# Mutations of a minibinder against an OmpR/PhoB-type domain protein

The target is an OmpR/PhoB-type domain-containing protein from Mesorhizobium sp. NBSH29.

Target sequence: MALTYVSTLKQFLPLLERDPLSIGVCWSSNRLSALEQCHITRARLDNLLFMLLPISAGHKAVVDLLTAGSDDVQTDDTDPRELAARLAALAARRRDYVSSKFSFCGCSFDAVAGTVMSPSAFTRLTKYESSVLSLLIGHRGNLVAKRAILDGVYQGRDEPDIKIIDVFVCKLRKKLFDVTGGRDVVETVWGRGYRFVPTGFEPKFSHIRKGD

Starting binder: GTVEVTVNGRRVRVPKSKARVYRKAQALADAMAESGGEEDYEIIILLLNFDEEDIEIFFEVIDEARR

Modelled complex:
Amino acid sequence: MALTYVSTLKQFLPLLERDPLSIGVCWSSNRLSALEQCHITRARLDNLLFMLLPISAGHKAVVDLLTAGSDDVQTDDTDPRELAARLAALAARRRDYVSSKFSFCGCSFDAVAGTVMSPSAFTRLTKYESSVLSLLIGHRGNLVAKRAILDGVYQGRDEPDIKIIDVFVCKLRKKLFDVTGGRDVVETVWGRGYRFVPTGFEPKFSHIRKGD
Amino acid sequence: GTVEVTVNGRRVRVPKSKARVYRKAQALADAMAESGGEEDYEIIILLLNFDEEDIEIFFEVIDEARR
Repeated sequence: MALTYVSTLKQFLPLLERDPLSIGVCWSSNRLSALEQCHITRARLDNLLFMLLPISAGHKAVVDLLTAGSDDVQTDDTDPRELAARLAALAARRRDYVSSKFSFCGCSFDAVAGTVMSPSAFTRLTKYESSVLSLLIGHRGNLVAKRAILDGVYQGRDEPDIKIIDVFVCKLRKKLFDVTGGRDVVETVWGRGYRFVPTGFEPKFSHIRKGD
Repeated sequence: GTVEVTVNGRRVRVPKSKARVYRKAQALADAMAESGGEEDYEIIILLLNFDEEDIEIFFEVIDEARR
């Protein structure tokens, strides 16, 4: 489904919802209908929306559509090469942005901003803490050895003692514990390394879980 | 290789990898012409996993049809 079109609104929203990285290009002769589509889509979805209008729609239509949440608005006499360039640029930026954001335990982690947010709490991670968390998330809950974490964070430049990873994990755990309201999402695998647990767990050091 | 497609009444040889985009653009151009080429249209194009050339081809075919 690399490129397709539909002729009805009923077909549009389910397709966008299925593929969050998909871009909707709404080509409408009627600015009021385009504006309604933008409102309906934005009530439920944050897919990229690109509006094409006749040049006769005027500047007010452009302002109204941008204000309603369209990501770009162009007239249908725009050069096809310019349209292609604008759409490609939006798609590339959205892919980079989405790949840097993660959700877990009711929290939202923004790897670029270095922030973790929940409905009731916010914390800021250092560059190294954010890098460690991103690397563990990227391994999808698999065990990551401390050497692999060190290599991923420092990329072979001025590597410190491997014990620094334990320090970063300790600080990361404390910040995530505060934001998640008492959950731990980084599990120590004794003698091996660390892994990400997206559902979270209670940090109990005096217990060994059996059969769970 | 190349395949032959019809683009706005002309037969054109195009790369096999682009034949689908040409056919989709032509289908939309034809649908717009059947509606009388009028002002009451609403066309929604979904883009996923596209390259820039695909988009350029798509809109060039339609732009030519509307001239």

All structures and binding effects described here are model predictions, not experimental observations.

## 1. R66→Y

R66→Y, in the binder's second helix, is predicted to be harmful. Arginine lies against target W27 and forms a salt bridge with D76. Uncharged tyrosine keeps neither contact and only grazes target M1 and L3 in a shifted pose, suggesting that the charge helps position the helix.

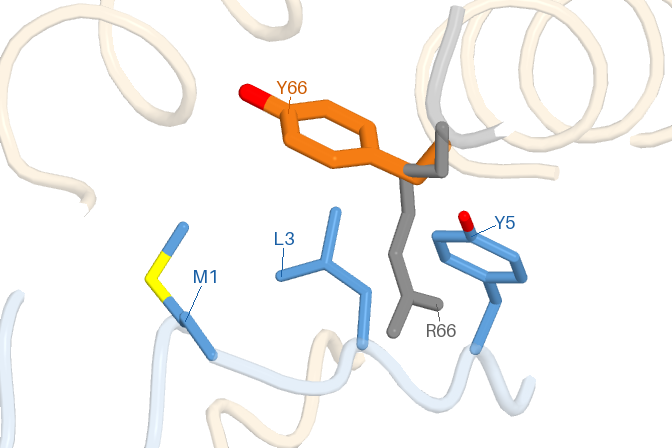
R66→Y near target M1, L3 and Y5, with the old binder superposed on the new pose (old side chain gray, new orange, target blue). The close-ups each come from a single predicted structure, whose polar contacts are dashed; the text goes by what most predictions agree on, which may be fewer bonds.

## 2. I45→A

I45→A, in the binder's third strand, underperforms in silico. Backbone pairing with target V25 survives, but alanine loses isoleucine's hydrophobic packing against that residue, the likely cost.

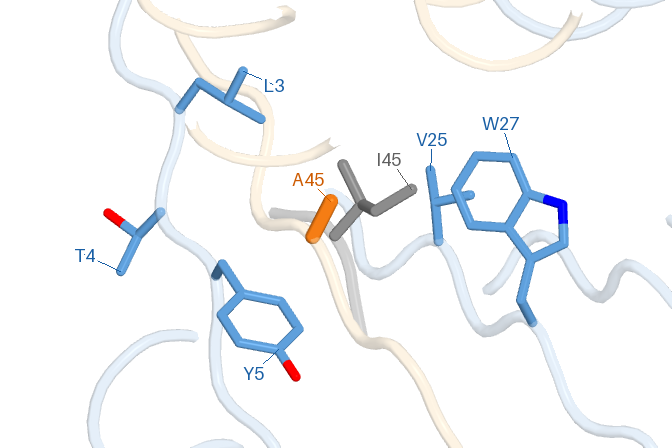
I45→A near target L3, Y5, V25 and W27.

## 3. L46→W

The loop mutation L46→W is expected to give a much weaker binder. Leucine pairs with the backbone of target T4 and nestles against L15 and L16. With tryptophan the model finds no reliable pose, perhaps because the ring is too bulky.

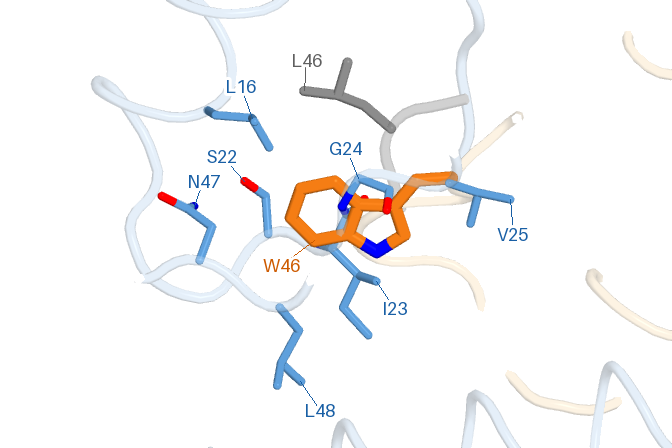
L46→W, superposed on the earlier pose, near target L16, S22 and I23.

## 4. I44→N

I44→N, in the third strand, is predicted to be helpful and becomes the best design so far. Asparagine retains backbone pairing with target V6 and contact with F12, but loses the packing on V6. These contacts do not explain the gain.

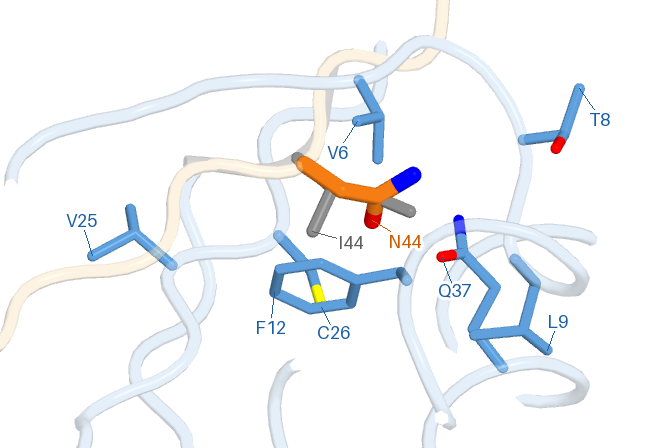
I44→N near target V6, L9 and F12.

## 5. V21→I + D63→R

V21→I + D63→R, in the first and second helices respectively, outperforms in silico, and both mutations are carried forward. Valine only brushes target M1, whereas isoleucine packs against L3. Position 63 still rests on target P80, and its new positive charge may suit the nearby aspartates. Neither mutation can be credited alone.

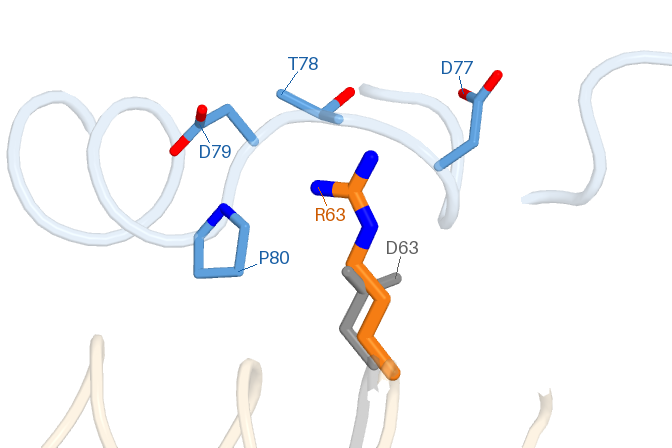
D63→R near target D77, T78, D79 and P80.

## 6. N44→I

Restoring isoleucine with N44→I is predicted to diminish binding. Packing on target V6 returns, while binder K24 and F58 lose contacts with target Y5. Asparagine is thus favored in both backgrounds, for reasons its own contacts leave unclear.

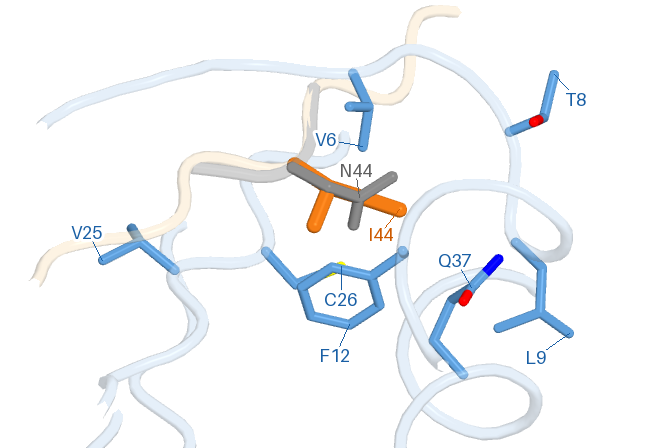
N44→I near target V6, L9 and F12.

## 7. K24→V

K24→V, in the first helix, is predicted to be very harmful. Lysine hydrogen-bonds to the backbone of target L3, and its own backbone bonds to Y5. The pose shifts, leaving valine against target W27 and D76. A short, branched side chain may be unable to hold the helix in place.

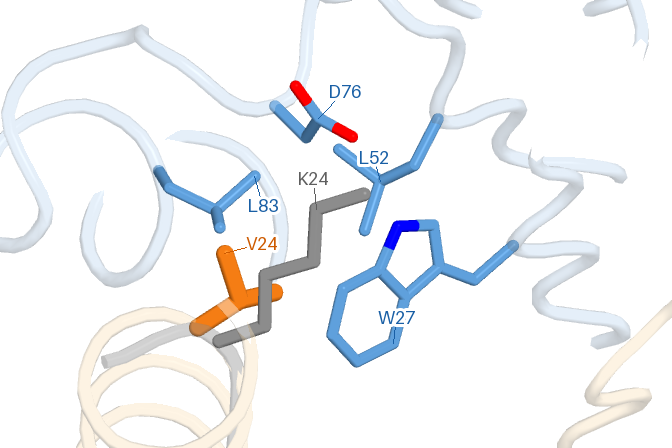
K24→V near target W27, L52 and D76, with the old binder superposed on the new pose.

## 8. R66→V

A much weaker binder is expected from R66→V. Valine cannot form the second helix's salt bridge with target D76, and no dependable pose emerges. As with tyrosine, the lost charge is a plausible cause.

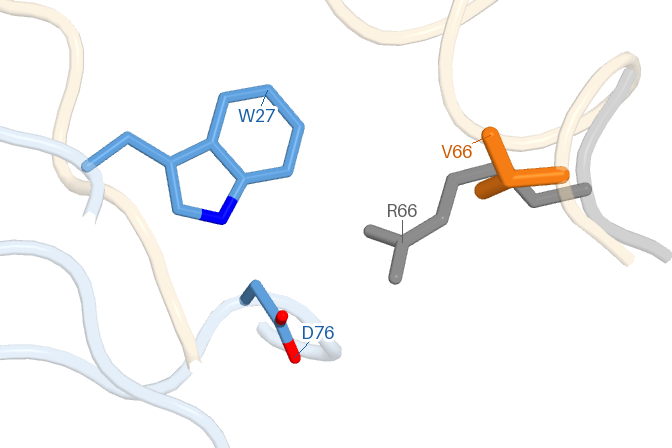
R66→V, superposed on the earlier pose, near target W27 and D76.

## 9. L48→K

The loop mutation L48→K is predicted to be harmless but brings no gain, so leucine stays. Lysine keeps the backbone pairing with target A2 and trades packing on L21 and S22 for a salt bridge with D19. These changes may offset each other.

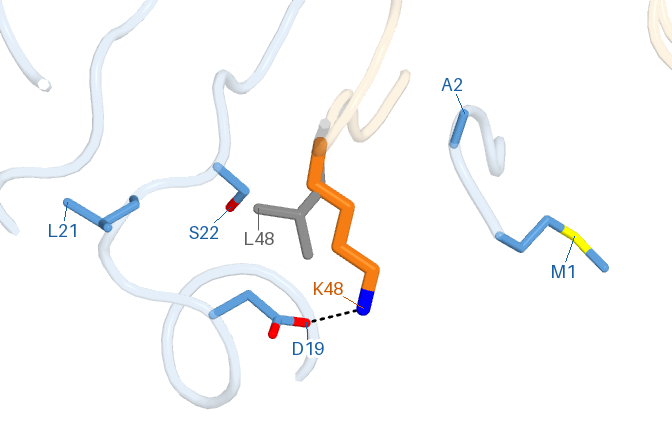
L48→K near target A2, D19, L21 and S22.

## 10. A27→Y

A27→Y, in the first helix, leaves predicted binding about the same and is not retained. Both side chains merely skim target Y5, so the added ring appears to find little use.

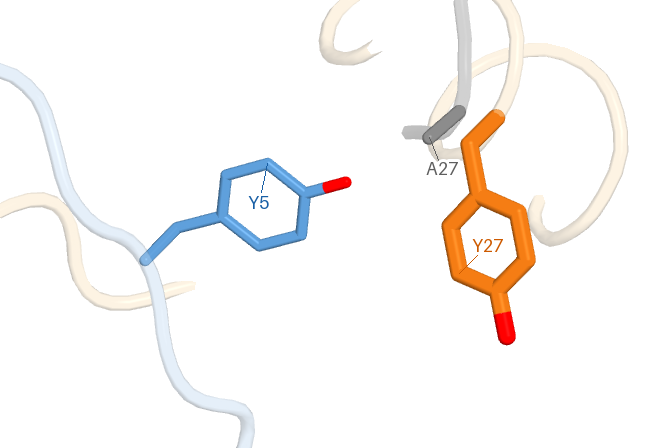
A27→Y beside target Y5.

## 11. N44→Y + F50→E

N44→Y + F50→E, in the third strand and the following loop, underperforms severely in silico. The binder docks differently, with Y44 pairing with target I23 and V25 instead of V6. F50 had packed against target I23, L87, A88 and A91, whereas glutamate scarcely reaches S29. A charge is ill suited to that hydrophobic patch, but either mutation could be responsible.

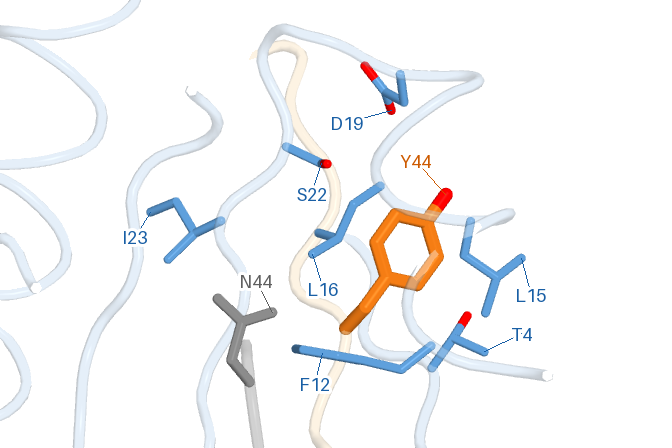
N44→Y near target F12, L15, L16 and I23, with the old binder superposed on the new pose.

## 12. F58→L

F58→L, in the second helix, is predicted to be harmless, though it is not adopted. Leucine keeps the contact with target L3 and loses that with Y5, which binder A31 now touches. The aromatic ring seems dispensable.

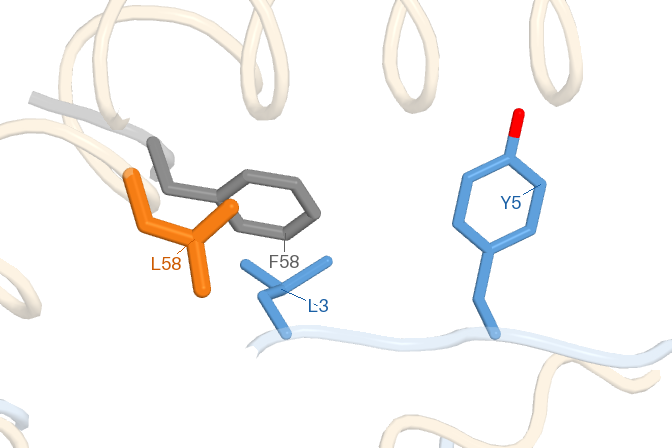
F58→L near target L3 and Y5.

## 13. E42→F

E42→F, in the third strand, is predicted to boost binding and becomes the best design so far. Glutamate hydrogen-bonds to target Q37. Phenylalanine instead packs among target V6, S7, T8, L9, F12, C26 and Q37, and burial in this partly hydrophobic pocket probably explains the gain.

The strand also slides by two residues. F42 takes over backbone pairing with target V6, N44 now pairs with T4, I45 with I23, and L46 with A2. Later variants start from this register.

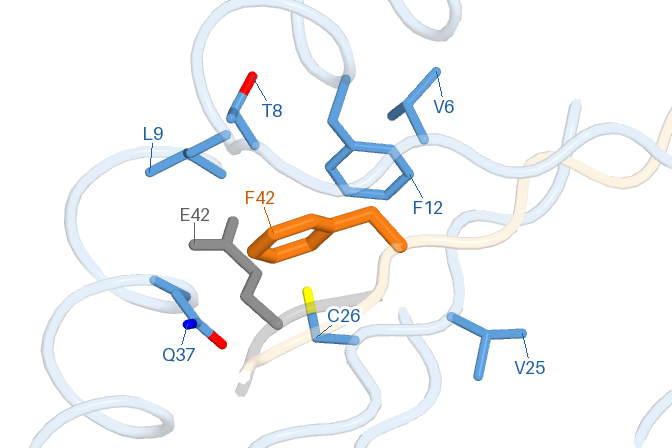
E42→F near target V6, L9, F12 and Q37, with the old binder superposed on the new pose.

## 14. I43→V + E52→F

I43→V + E52→F, in the third strand and second helix, is expected to be a weaker binder. Valine preserves the packing on target L3 and V25 and the backbone pairing with V25. Phenylalanine keeps glutamate's contacts with target A84 and A88 and adds A85. The contacts neither explain the decline nor single out a mutation.

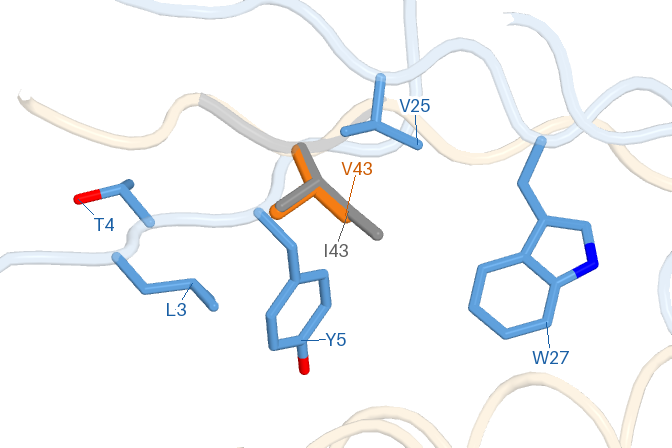
I43→V near target L3, Y5 and V25.

## 15. D40→K

D40→K, in the loop before the third strand, is predicted to diminish binding sharply. Aspartate lies against target S28 and hydrogen-bonds to Q37 and to S29, including its backbone. Lysine hardly meets S29, probably because its long side chain cannot accept hydrogen bonds as the compact carboxylate does.

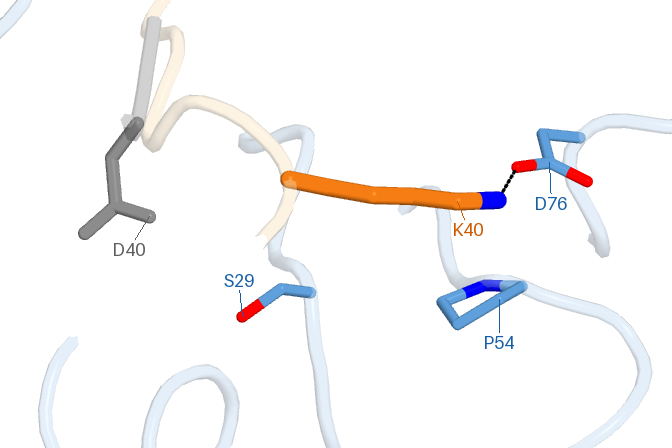
D40→K near target S29, P54 and D76, with the old binder superposed on the new pose.

## 16. K24→M

Predicted binding is essentially unchanged by K24→M, and lysine stays in the first helix. Methionine loses the hydrogen bond to the backbone of target L3 but packs along L3, T4 and Y5. Set beside the earlier valine, this suggests that reach matters more than charge.

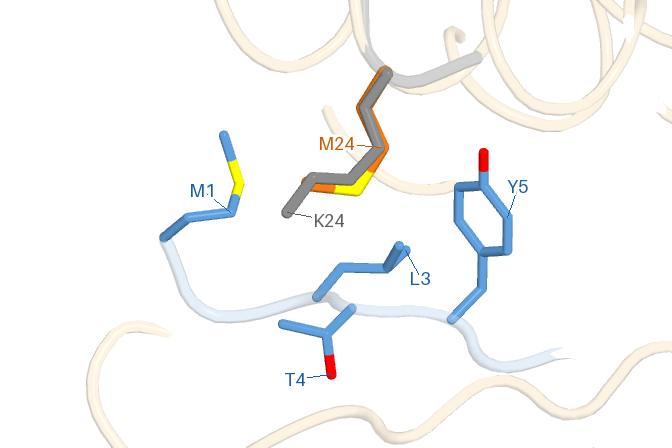
K24→M near target L3, T4 and Y5.

## 17. I43→F

I43→F, in the third strand, is predicted to be harmless, without improving on isoleucine. The ring retains the contacts with target L3 and V25 and adds Y5, while binder K24 loses its packing on L3, a possibly even exchange.

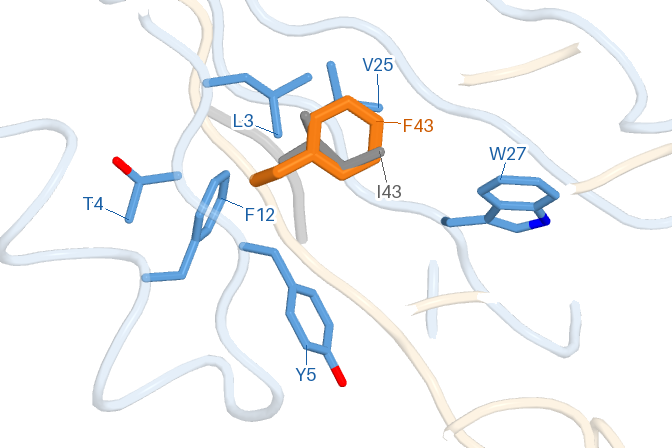
I43→F near target L3, Y5 and V25, with the old binder superposed on the new pose.

## What the predictions favor

The best design overall is variant 13, carrying V21→I + E42→F + I44→N + D63→R. It far outperforms the starting binder in silico, with a confidently modelled interface.

Final binder: GTVEVTVNGRRVRVPKSKARIYRKAQALADAMAESGGEEDYFINILLLNFDEEDIEIFFEVIREARR

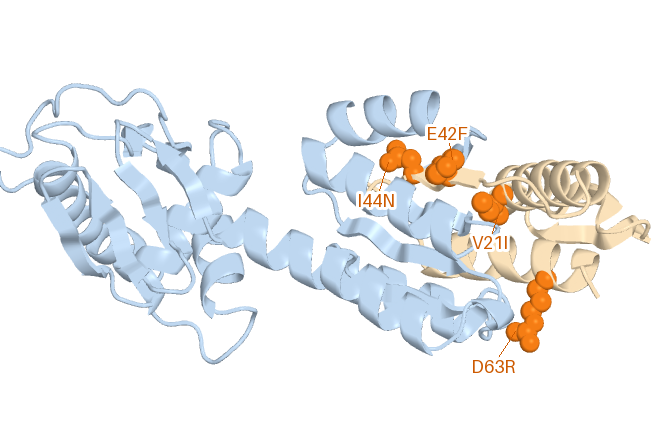
The final complex, with the target pale blue, the binder pale orange and the side chains that differ from the start as orange spheres.

The predictions favor a binder strand that pairs with target A2, T4 and V6 on one side and I23, V25 and W27 on the other. Along it, they favor phenylalanine at 42 for the pocket by target F12, isoleucine or phenylalanine at 43, and asparagine at 44, which finally hydrogen-bonds to target S22. Aspartate at 40 secures the preceding loop against target S29 and Q37.

Around the strand, the favored design places a long side chain at 24 along target L3 and Y5, and arginine at 66 against D76. Binder R63 bonds to the backbone of target D77 and T78. Binder F50 and F59 cover hydrophobic surface around target L87 and W27 respectively, although neither was tested alone.

The predictions disfavor lysine at 40, valine at 24 and uncharged replacements at 66. Alanine at 45, tryptophan at 46 and isoleucine at 44 are also best avoided, with the caution that all were compared before the strand changed register.